The binder covered a largely helical surface on the N-terminal domain of GspE, a type II secretion protein from Nitrospina sp. Acidic side chains were prominent there, alongside a nonpolar patch. The binder was a nanobody, numbered here sequentially along its chain, and it used its framework as well as its CDR loops to reach the target.

Target sequence: MGYFRLGLNNRMREKMHFSTYLLENEFVTAEELESALREQQTLRPTLGELAMERGWVSRKGIFKILRSQYKASQKGKRFGEIAVGLDMLTVLQVDELVLSQNHPSNFIGEILLSQGKLSVSSLIKALSGFNKILKIQNTL

Starting nanobody: QVQLQESGGGLVQAGGSLRLSCAASGSISSIRYMTWYRQAPGKQREWVATMAFLGRKGYASSVEGRFTLSRDNAKNTVYLQMNSLKPEDTAVYYCNLRDRSGNYWGQGTQVTVSS

The two are predicted to dock like this:
Amino acid sequence: MGYFRLGLNNRMREKMHFSTYLLENEFVTAEELESALREQQTLRPTLGELAMERGWVSRKGIFKILRSQYKASQKGKRFGEIAVGLDMLTVLQVDELVLSQNHPSNFIGEILLSQGKLSVSSLIKALSGFNKILKIQNTL
Amino acid sequence: QVQLQESGGGLVQAGGSLRLSCAASGSISSIRYMTWYRQAPGKQREWVATMAFLGRKGYASSVEGRFTLSRDNAKNTVYLQMNSLKPEDTAVYYCNLRDRSGNYWGQGTQVTVSS
């Protein structure tokens, strides 16, 4: 989930993302969406930042995890896995942090409004249309 | 309530430099994002740069390498150092603060780069 794709042909099982919906339904141009996604990348907090904000890990602890992750990057271990392995976070704490990364304040729609690329009325229309697609995708 | 005070705009010749300041006051949470946007006459508003709460920085491709963010946490102030200015950087620059309680905008400061 981090790059534009104009078609669904290559990943037929992948759920449609709101940003893809906006582009395919011409609510925004590709250039406008790219600008918003670059900003979103900056706004999305890392697990380390969230752990520090909650007081669960010190700044020194973050550097220890990151140094370990640099070594373990060739093994495919992620920040949360290393933090748990070092007894710096629990599995439950990592799960909570992962949920917190997707906080609505980093919503691409809000970013597009802030950049002036989308009106409030257009965002409401886009959300309504996208929610209909989500209901279809979530039908058992 | 949050208030934003922008300063540092002005007129400068191409190739010159300016430093913009955005000072935030009021009830500000520790998790906050301070963003610069700009809008030239007749154009859509454009993202310029964002400072995240732990000091991560992001820049639009049009300003990367020329503009630099910095901050003074004691003063709740973010600075935008603008170097190698070009006429196309001419715009009103707006500061935006986003935190848990809201999304706040400054009044804007004019930057004019003459050729």

All structures and effects came from computation, and none was measured by experiment. Each design was built on the best one so far, called the template, and compared with it.

## Design 1: T50V

The binder was altered by T50V in CDR2, where Thr50 had rested against the target's Thr42. Its predicted grip was thereby loosened, and no reliable pose emerged. Valine has nearly the shape of threonine, so the hydroxyl may have mattered, although it had made no evident hydrogen bond to the target.

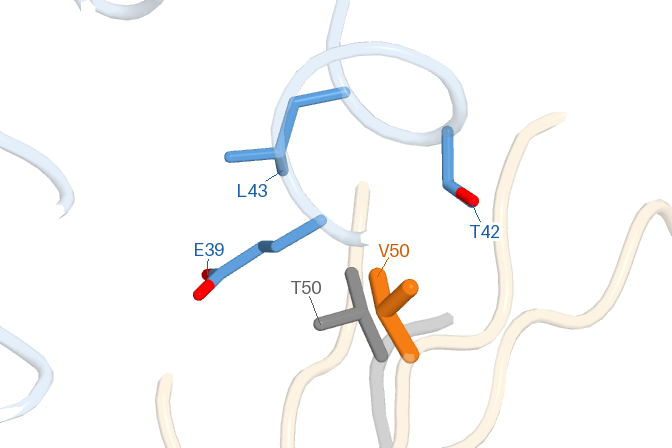
T50V near target Glu39, Thr42 and Leu43, with the old side chain gray, the new one orange and target residues blue. Only one of the repeated predictions is pictured each time, with dashes for its possible hydrogen bonds; some don't hold up in repeat predictions, and the text doesn't count them.

## Design 2: T50R and R56H

T50R was paired with R56H. The binder's Thr50 lay against target Thr42, while its Arg56, also in CDR2, hydrogen-bonded to the backbone of Thr42 and Arg44, touched Thr46 and formed a salt bridge with Glu49. These replacements were predicted to leave the binder holding far less tightly. The complex could not be placed with confidence. Arginine may have crowded position 50, and histidine, short and mostly neutral, was probably a poor stand-in at 56.

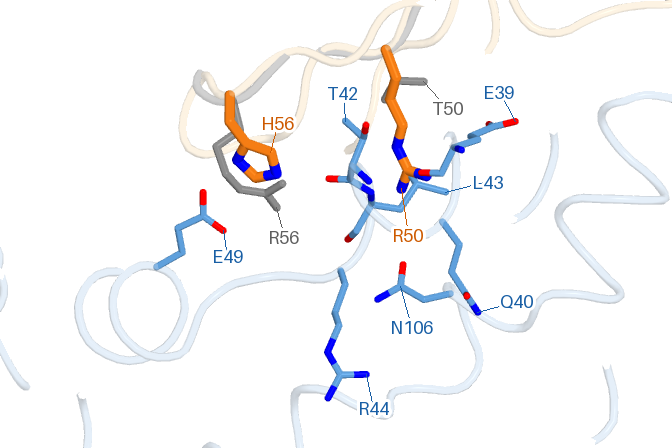
T50R and R56H laid onto the template's pose, near target Thr42, Arg44 and Glu49.

## Design 3: Y33F and Y59N

Consider Y33F in CDR1 and Y59N in CDR2, where Tyr33 had leaned on target Leu43 and Tyr59 had hydrogen-bonded to Arg38 through its backbone. Together they improved predicted binding, and this became the template.

Phe33 reached Pro45 as well as Leu43, suggesting that a ring without a hydroxyl suited this nonpolar patch. Asn59 kept the backbone bond, which needs no particular side chain, while the binder's Glu64 lost its salt bridge to Arg38. Neither replacement was tested alone.

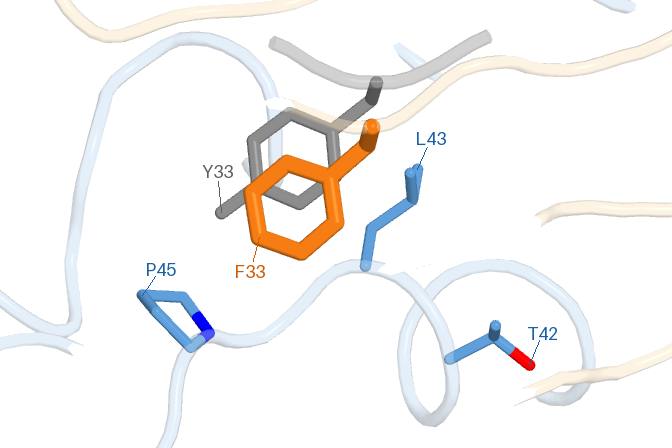
Y33F beside target Thr42, Leu43 and Pro45.

## Design 4: S30R and F33Y

The binder's Ser30, in CDR1, only grazed target Glu53, and its Phe33 sat on Leu43 and Pro45. Once S30R and F33Y were made, the modelled grip was looser than the template's.

Arg30 gained no salt bridge with Glu53. Tyr33 hydrogen-bonded to the backbone of Leu43 but gave up Pro45. That fitted a preference for phenylalanine, though Arg30 could have contributed to the decline.

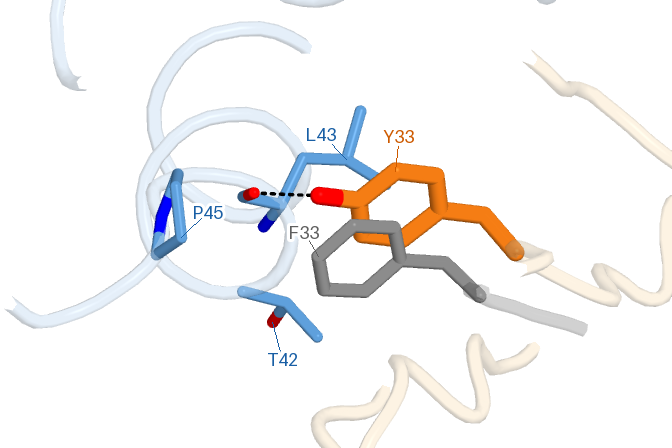
F33Y beside target Thr42, Leu43 and Pro45.

## Design 5: S30A and I31G

S30A and I31G trimmed CDR1, where Ser30 brushed target Glu53 and Ile31 lay against Glu49 and Glu53. What they produced was essentially unaltered predicted binding, and the template stayed. Ala30 just reached Met52, and Gly31 hardly met Glu53. The isoleucine's packing had apparently been worth little.

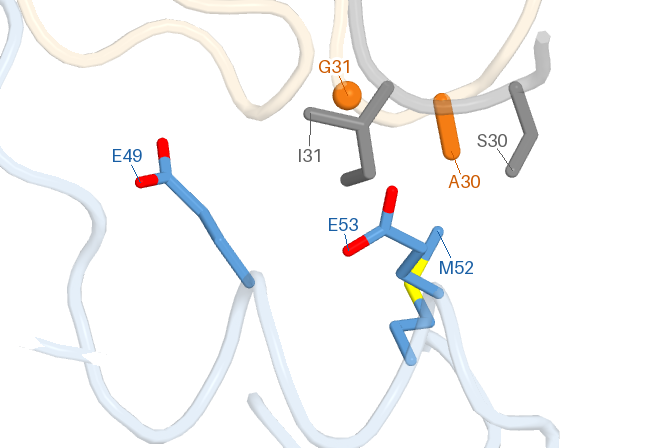
S30A and I31G near target Glu49, Met52 and Glu53.

## Design 6: N103Q

N103Q lengthened a CDR3 side chain that had hydrogen-bonded to target Glu110. Its predicted effect was stronger binding, and it was carried forward.

Gln103 bonded to Ser114 instead, presumably because the extra methylene brought its amide within comfortable reach. Elsewhere, the binder's Arg32 formed a salt bridge with Glu53, its Glu64 regained Arg38, and its Ile31 left Glu49 and Glu53. The gain belonged to this single replacement, but may have come partly through those distant adjustments.

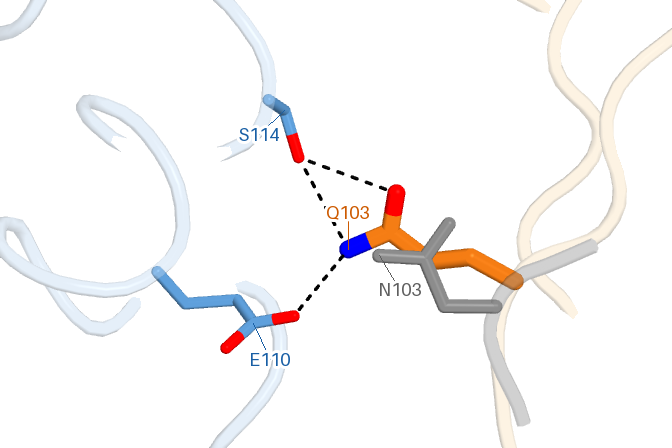
N103Q with target Glu110 and Ser114.

## Design 7: F33L and G58N

The binder was next altered by F33L, at the ring covering target Leu43 and Pro45, and G58N, at a CDR2 glycine that skimmed Thr42. Its computed hold was greatly weakened, with no dependable pose. Leucine may have covered the patch less well than a flat ring, or the backbone at 58 may have needed glycine's freedom.

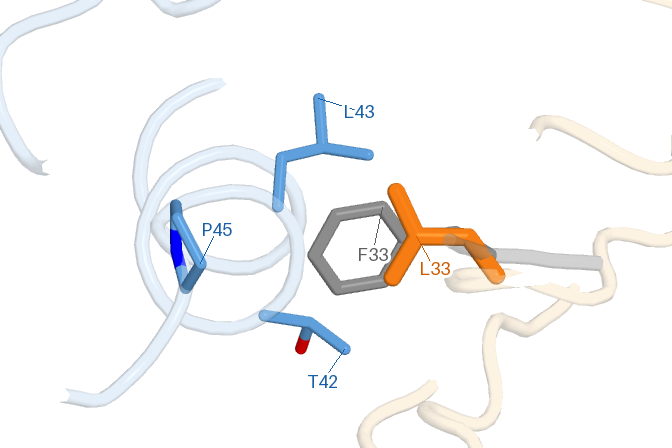
F33L near target Thr42, Leu43 and Pro45.

## Design 8: R32Y and F33L

Here F33L, again at the contact with target Leu43 and Pro45, came with R32Y. The binder's Arg32 had formed a salt bridge with Glu53 and had both touched and hydrogen-bonded to the target's His103. The pair left modelled binding far weaker, and the pose was uncertain. Tyrosine could not supply the charge, but the leucine shared with the previous design was also a suspect.

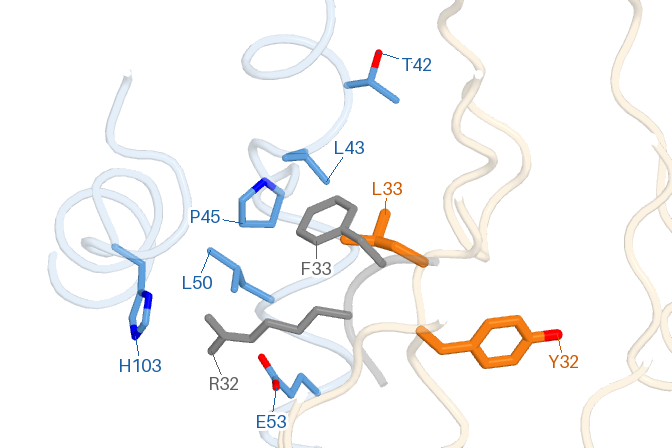
R32Y and F33L near target Leu43, Pro45, Glu53 and His103.

## Design 9: R98S and Q103I

Take R98S and Q103I, both in CDR3. Arg98 had made a salt bridge with target Glu39, lain along Leu43 and hydrogen-bonded to Ser114, as Gln103 also had. The replacements worsened predicted binding sharply.

Ser98 found a hydrogen bond to Ser105 but kept none of the arginine's contacts, and Ile103 merely brushed Glu110 and Ser114. The binder's Arg45 also lost its bond to the backbone of Leu113. Dismantling this polar network was the probable cause, with neither replacement's share isolated.

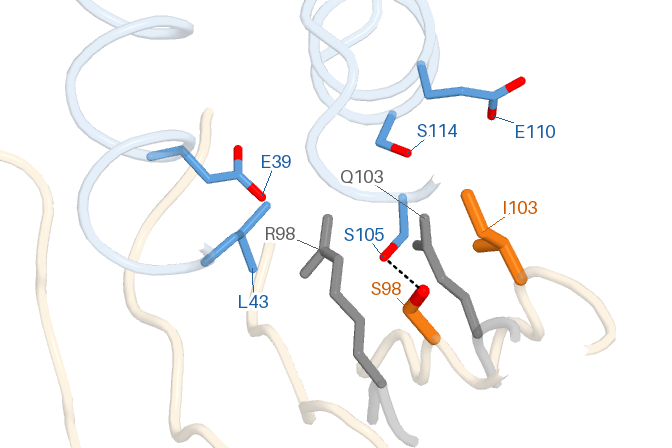
R98S and Q103I among target Glu39, Leu43, Ser105, Glu110 and Ser114.

## Design 10: R56E and Q103H

The binder's Arg56 tied the backbone of target Thr42 and Arg44 to the side chain of Glu49, and its Gln103 bonded to Ser114. Once R56E and Q103H were made, the expected grip was far looser than the template's, and no convincing pose remained. Glutamate would face a like charge at Glu49 and could not donate hydrogen bonds to backbone carbonyls. The histidine's part was unclear.

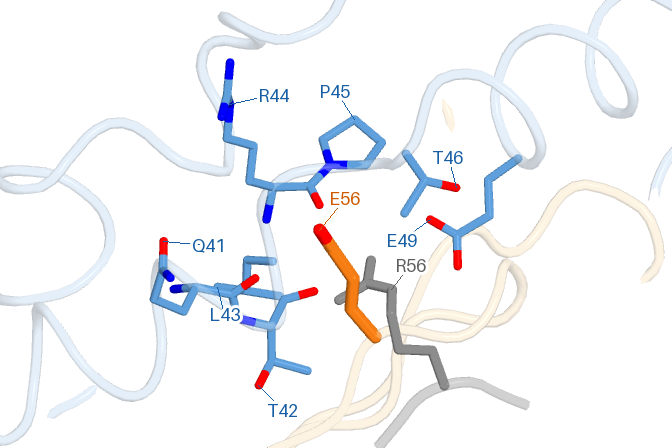
R56E laid onto the template's pose, near target Thr42, Arg44 and Glu49.

## Design 11: F33Y and R56L

F33Y returned a hydroxyl to the ring on target Leu43 and Pro45, and R56L removed the arginine bonded to Thr42, Arg44 and Glu49. What they produced was much weaker predicted binding, without a trustworthy pose. Earlier designs had docked with Tyr33, so suspicion fell mainly on Leu56, which offered neither charge nor side-chain hydrogen bonds.

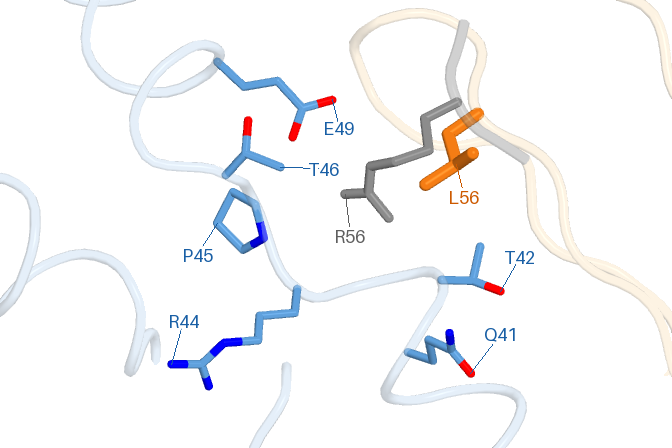
R56L near target Thr42, Arg44, Thr46 and Glu49.

## Design 12: L54S and R56S

L54S and R56S shortened two CDR2 side chains. Leu54 had rested on target Glu49 and Met52, beside Arg56 with its salt bridge and backbone bonds. The computed effect was far weaker binding, and the placement was unreliable. Serine was polar but probably too short to replace the arginine, and would offer Met52 little nonpolar surface.

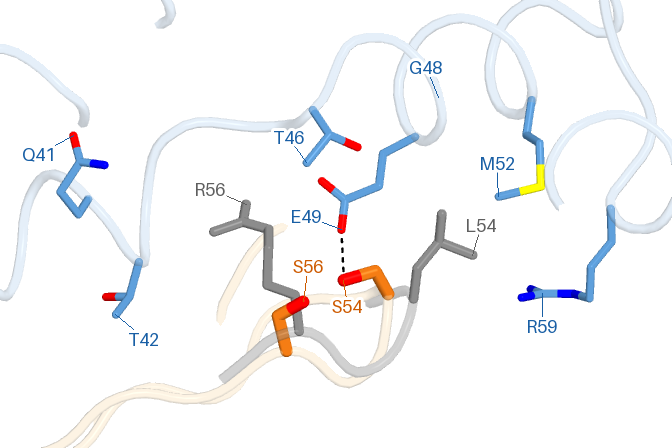
L54S and R56S near target Thr42, Glu49 and Met52.

## Design 13: L54F and R56N

The same positions were altered by L54F and R56N, enlarging the residue on target Glu49 and Met52 and putting an amide where arginine had met Thr42, Arg44 and Glu49. The predicted grip was again severely loosened, with no settled pose. Asparagine can donate hydrogen bonds but lacks arginine's reach and charge. Its presence left the fit of Phe54 an open question.

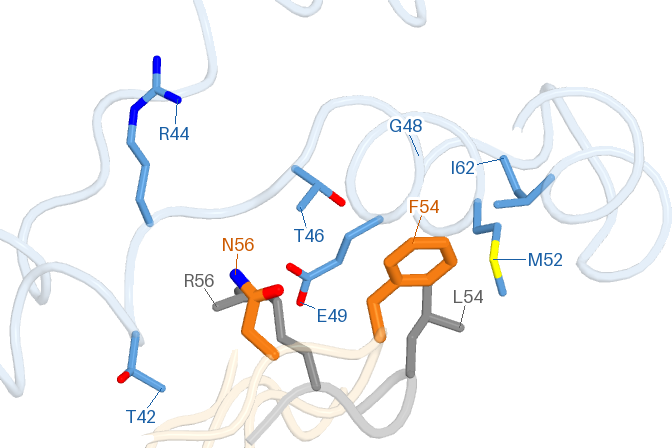
L54F and R56N near target Thr42, Arg44, Glu49 and Met52.

## Design 14: T50I and R56N

T50I and R56N changed two binder residues that met target Thr42, the threonine by packing and the arginine as part of its links to the backbone and Glu49. They were expected to leave the binder attached far less tightly. No credible pose was found. Either could have been responsible, since every replacement tried at these positions had accompanied a predicted loss.

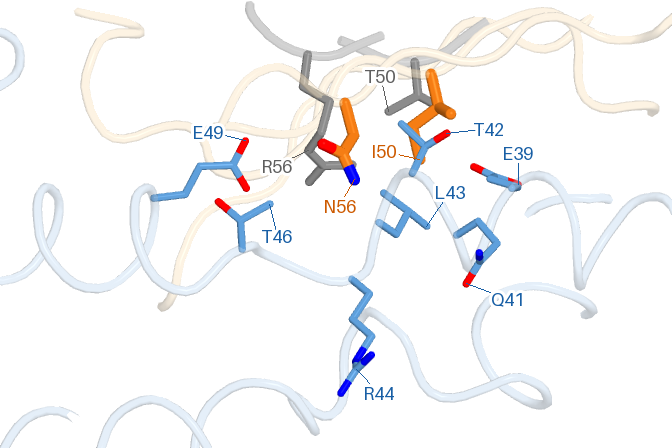
T50I and R56N laid onto the template's pose, near target Thr42, Leu43, Arg44 and Glu49.

## Design 15: I31L and K57T

Consider I31L in CDR1 and K57T in CDR2. In the template, Ile31 had no consistent contact with the target, and Lys57 only grazed Thr42. Together the replacements improved predicted binding greatly, giving a new template.

Leu31 settled against Glu53, while Thr57 stayed marginal. The binder's Phe53 gained packing on target Pro45 and Glu53, and its Arg56 on Glu49. Meanwhile its Arg32 lost the salt bridge to Glu53, its Arg45 left Gln115, and its Arg56 left Thr46. Leucine's different branching may have let the loops seat more closely, but the contacts did not fully explain so large a gain or apportion it.

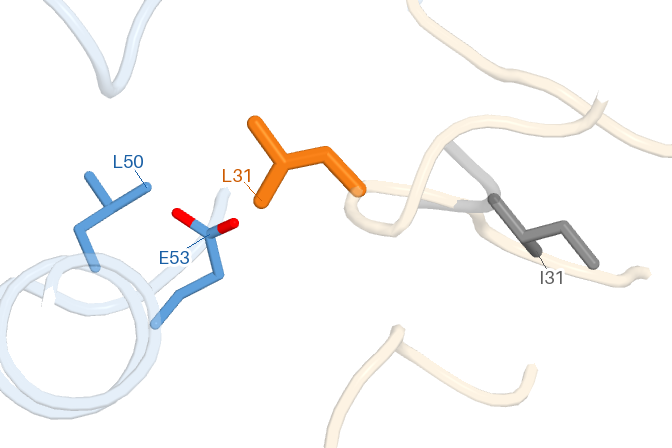
I31L with the old binder laid onto the new pose, near target Leu50 and Glu53.

## The final design

Design 15 was the best overall, carrying I31L, Y33F, K57T, Y59N and N103Q. It had a confidently modelled interface and was predicted to bind far better than the starting nanobody.

Final sequence: QVQLQESGGGLVQAGGSLRLSCAASGSISSLRFMTWYRQAPGKQREWVATMAFLGRTGNASSVEGRFTLSRDNAKNTVYLQMNSLKPEDTAVYYCNLRDRSGQYWGQGTQVTVSS

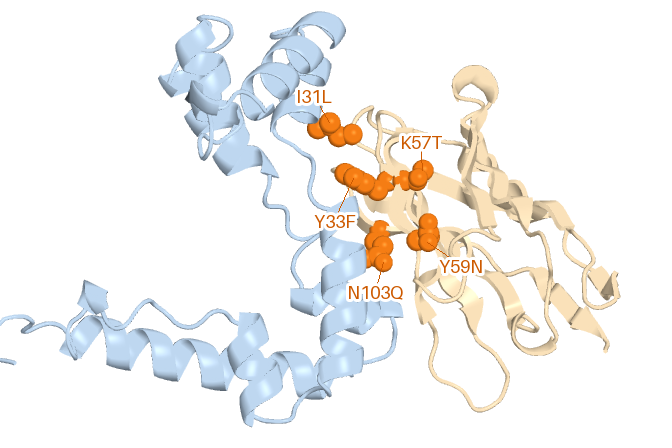
The final complex, with the target pale blue, the binder pale orange and side chains that differ from the start as orange spheres.

## What the target wanted

The predictions favored long, positive side chains at two binder positions: Arg56, bridging target Glu49 and the backbone from Gln41 to Arg44, and Arg98, reaching Glu39 and Ser114. Between these, they favored Phe33 over the Leu43 and Pro45 patch and the small, polar Thr50 against Thr42. Glutamine suited position 103, where it bonded to Ser114. The best design also laid nonpolar Leu31, Phe53 and Leu54 along the helix bearing Glu49, Met52 and Glu53. The framework's Tyr37, Gln44, Arg45, Trp47 and Trp105 made extensive contacts, but were never varied.

The predictions argued against shortening, neutralizing or reversing the charge of Arg56, exchanging Thr50 for a nonpolar or bulky residue, putting leucine or tyrosine at 33, and stripping the polar groups from 98 and 103 together. Only T50V and N103Q were tested singly, so the other preferences remained inferences from paired replacements.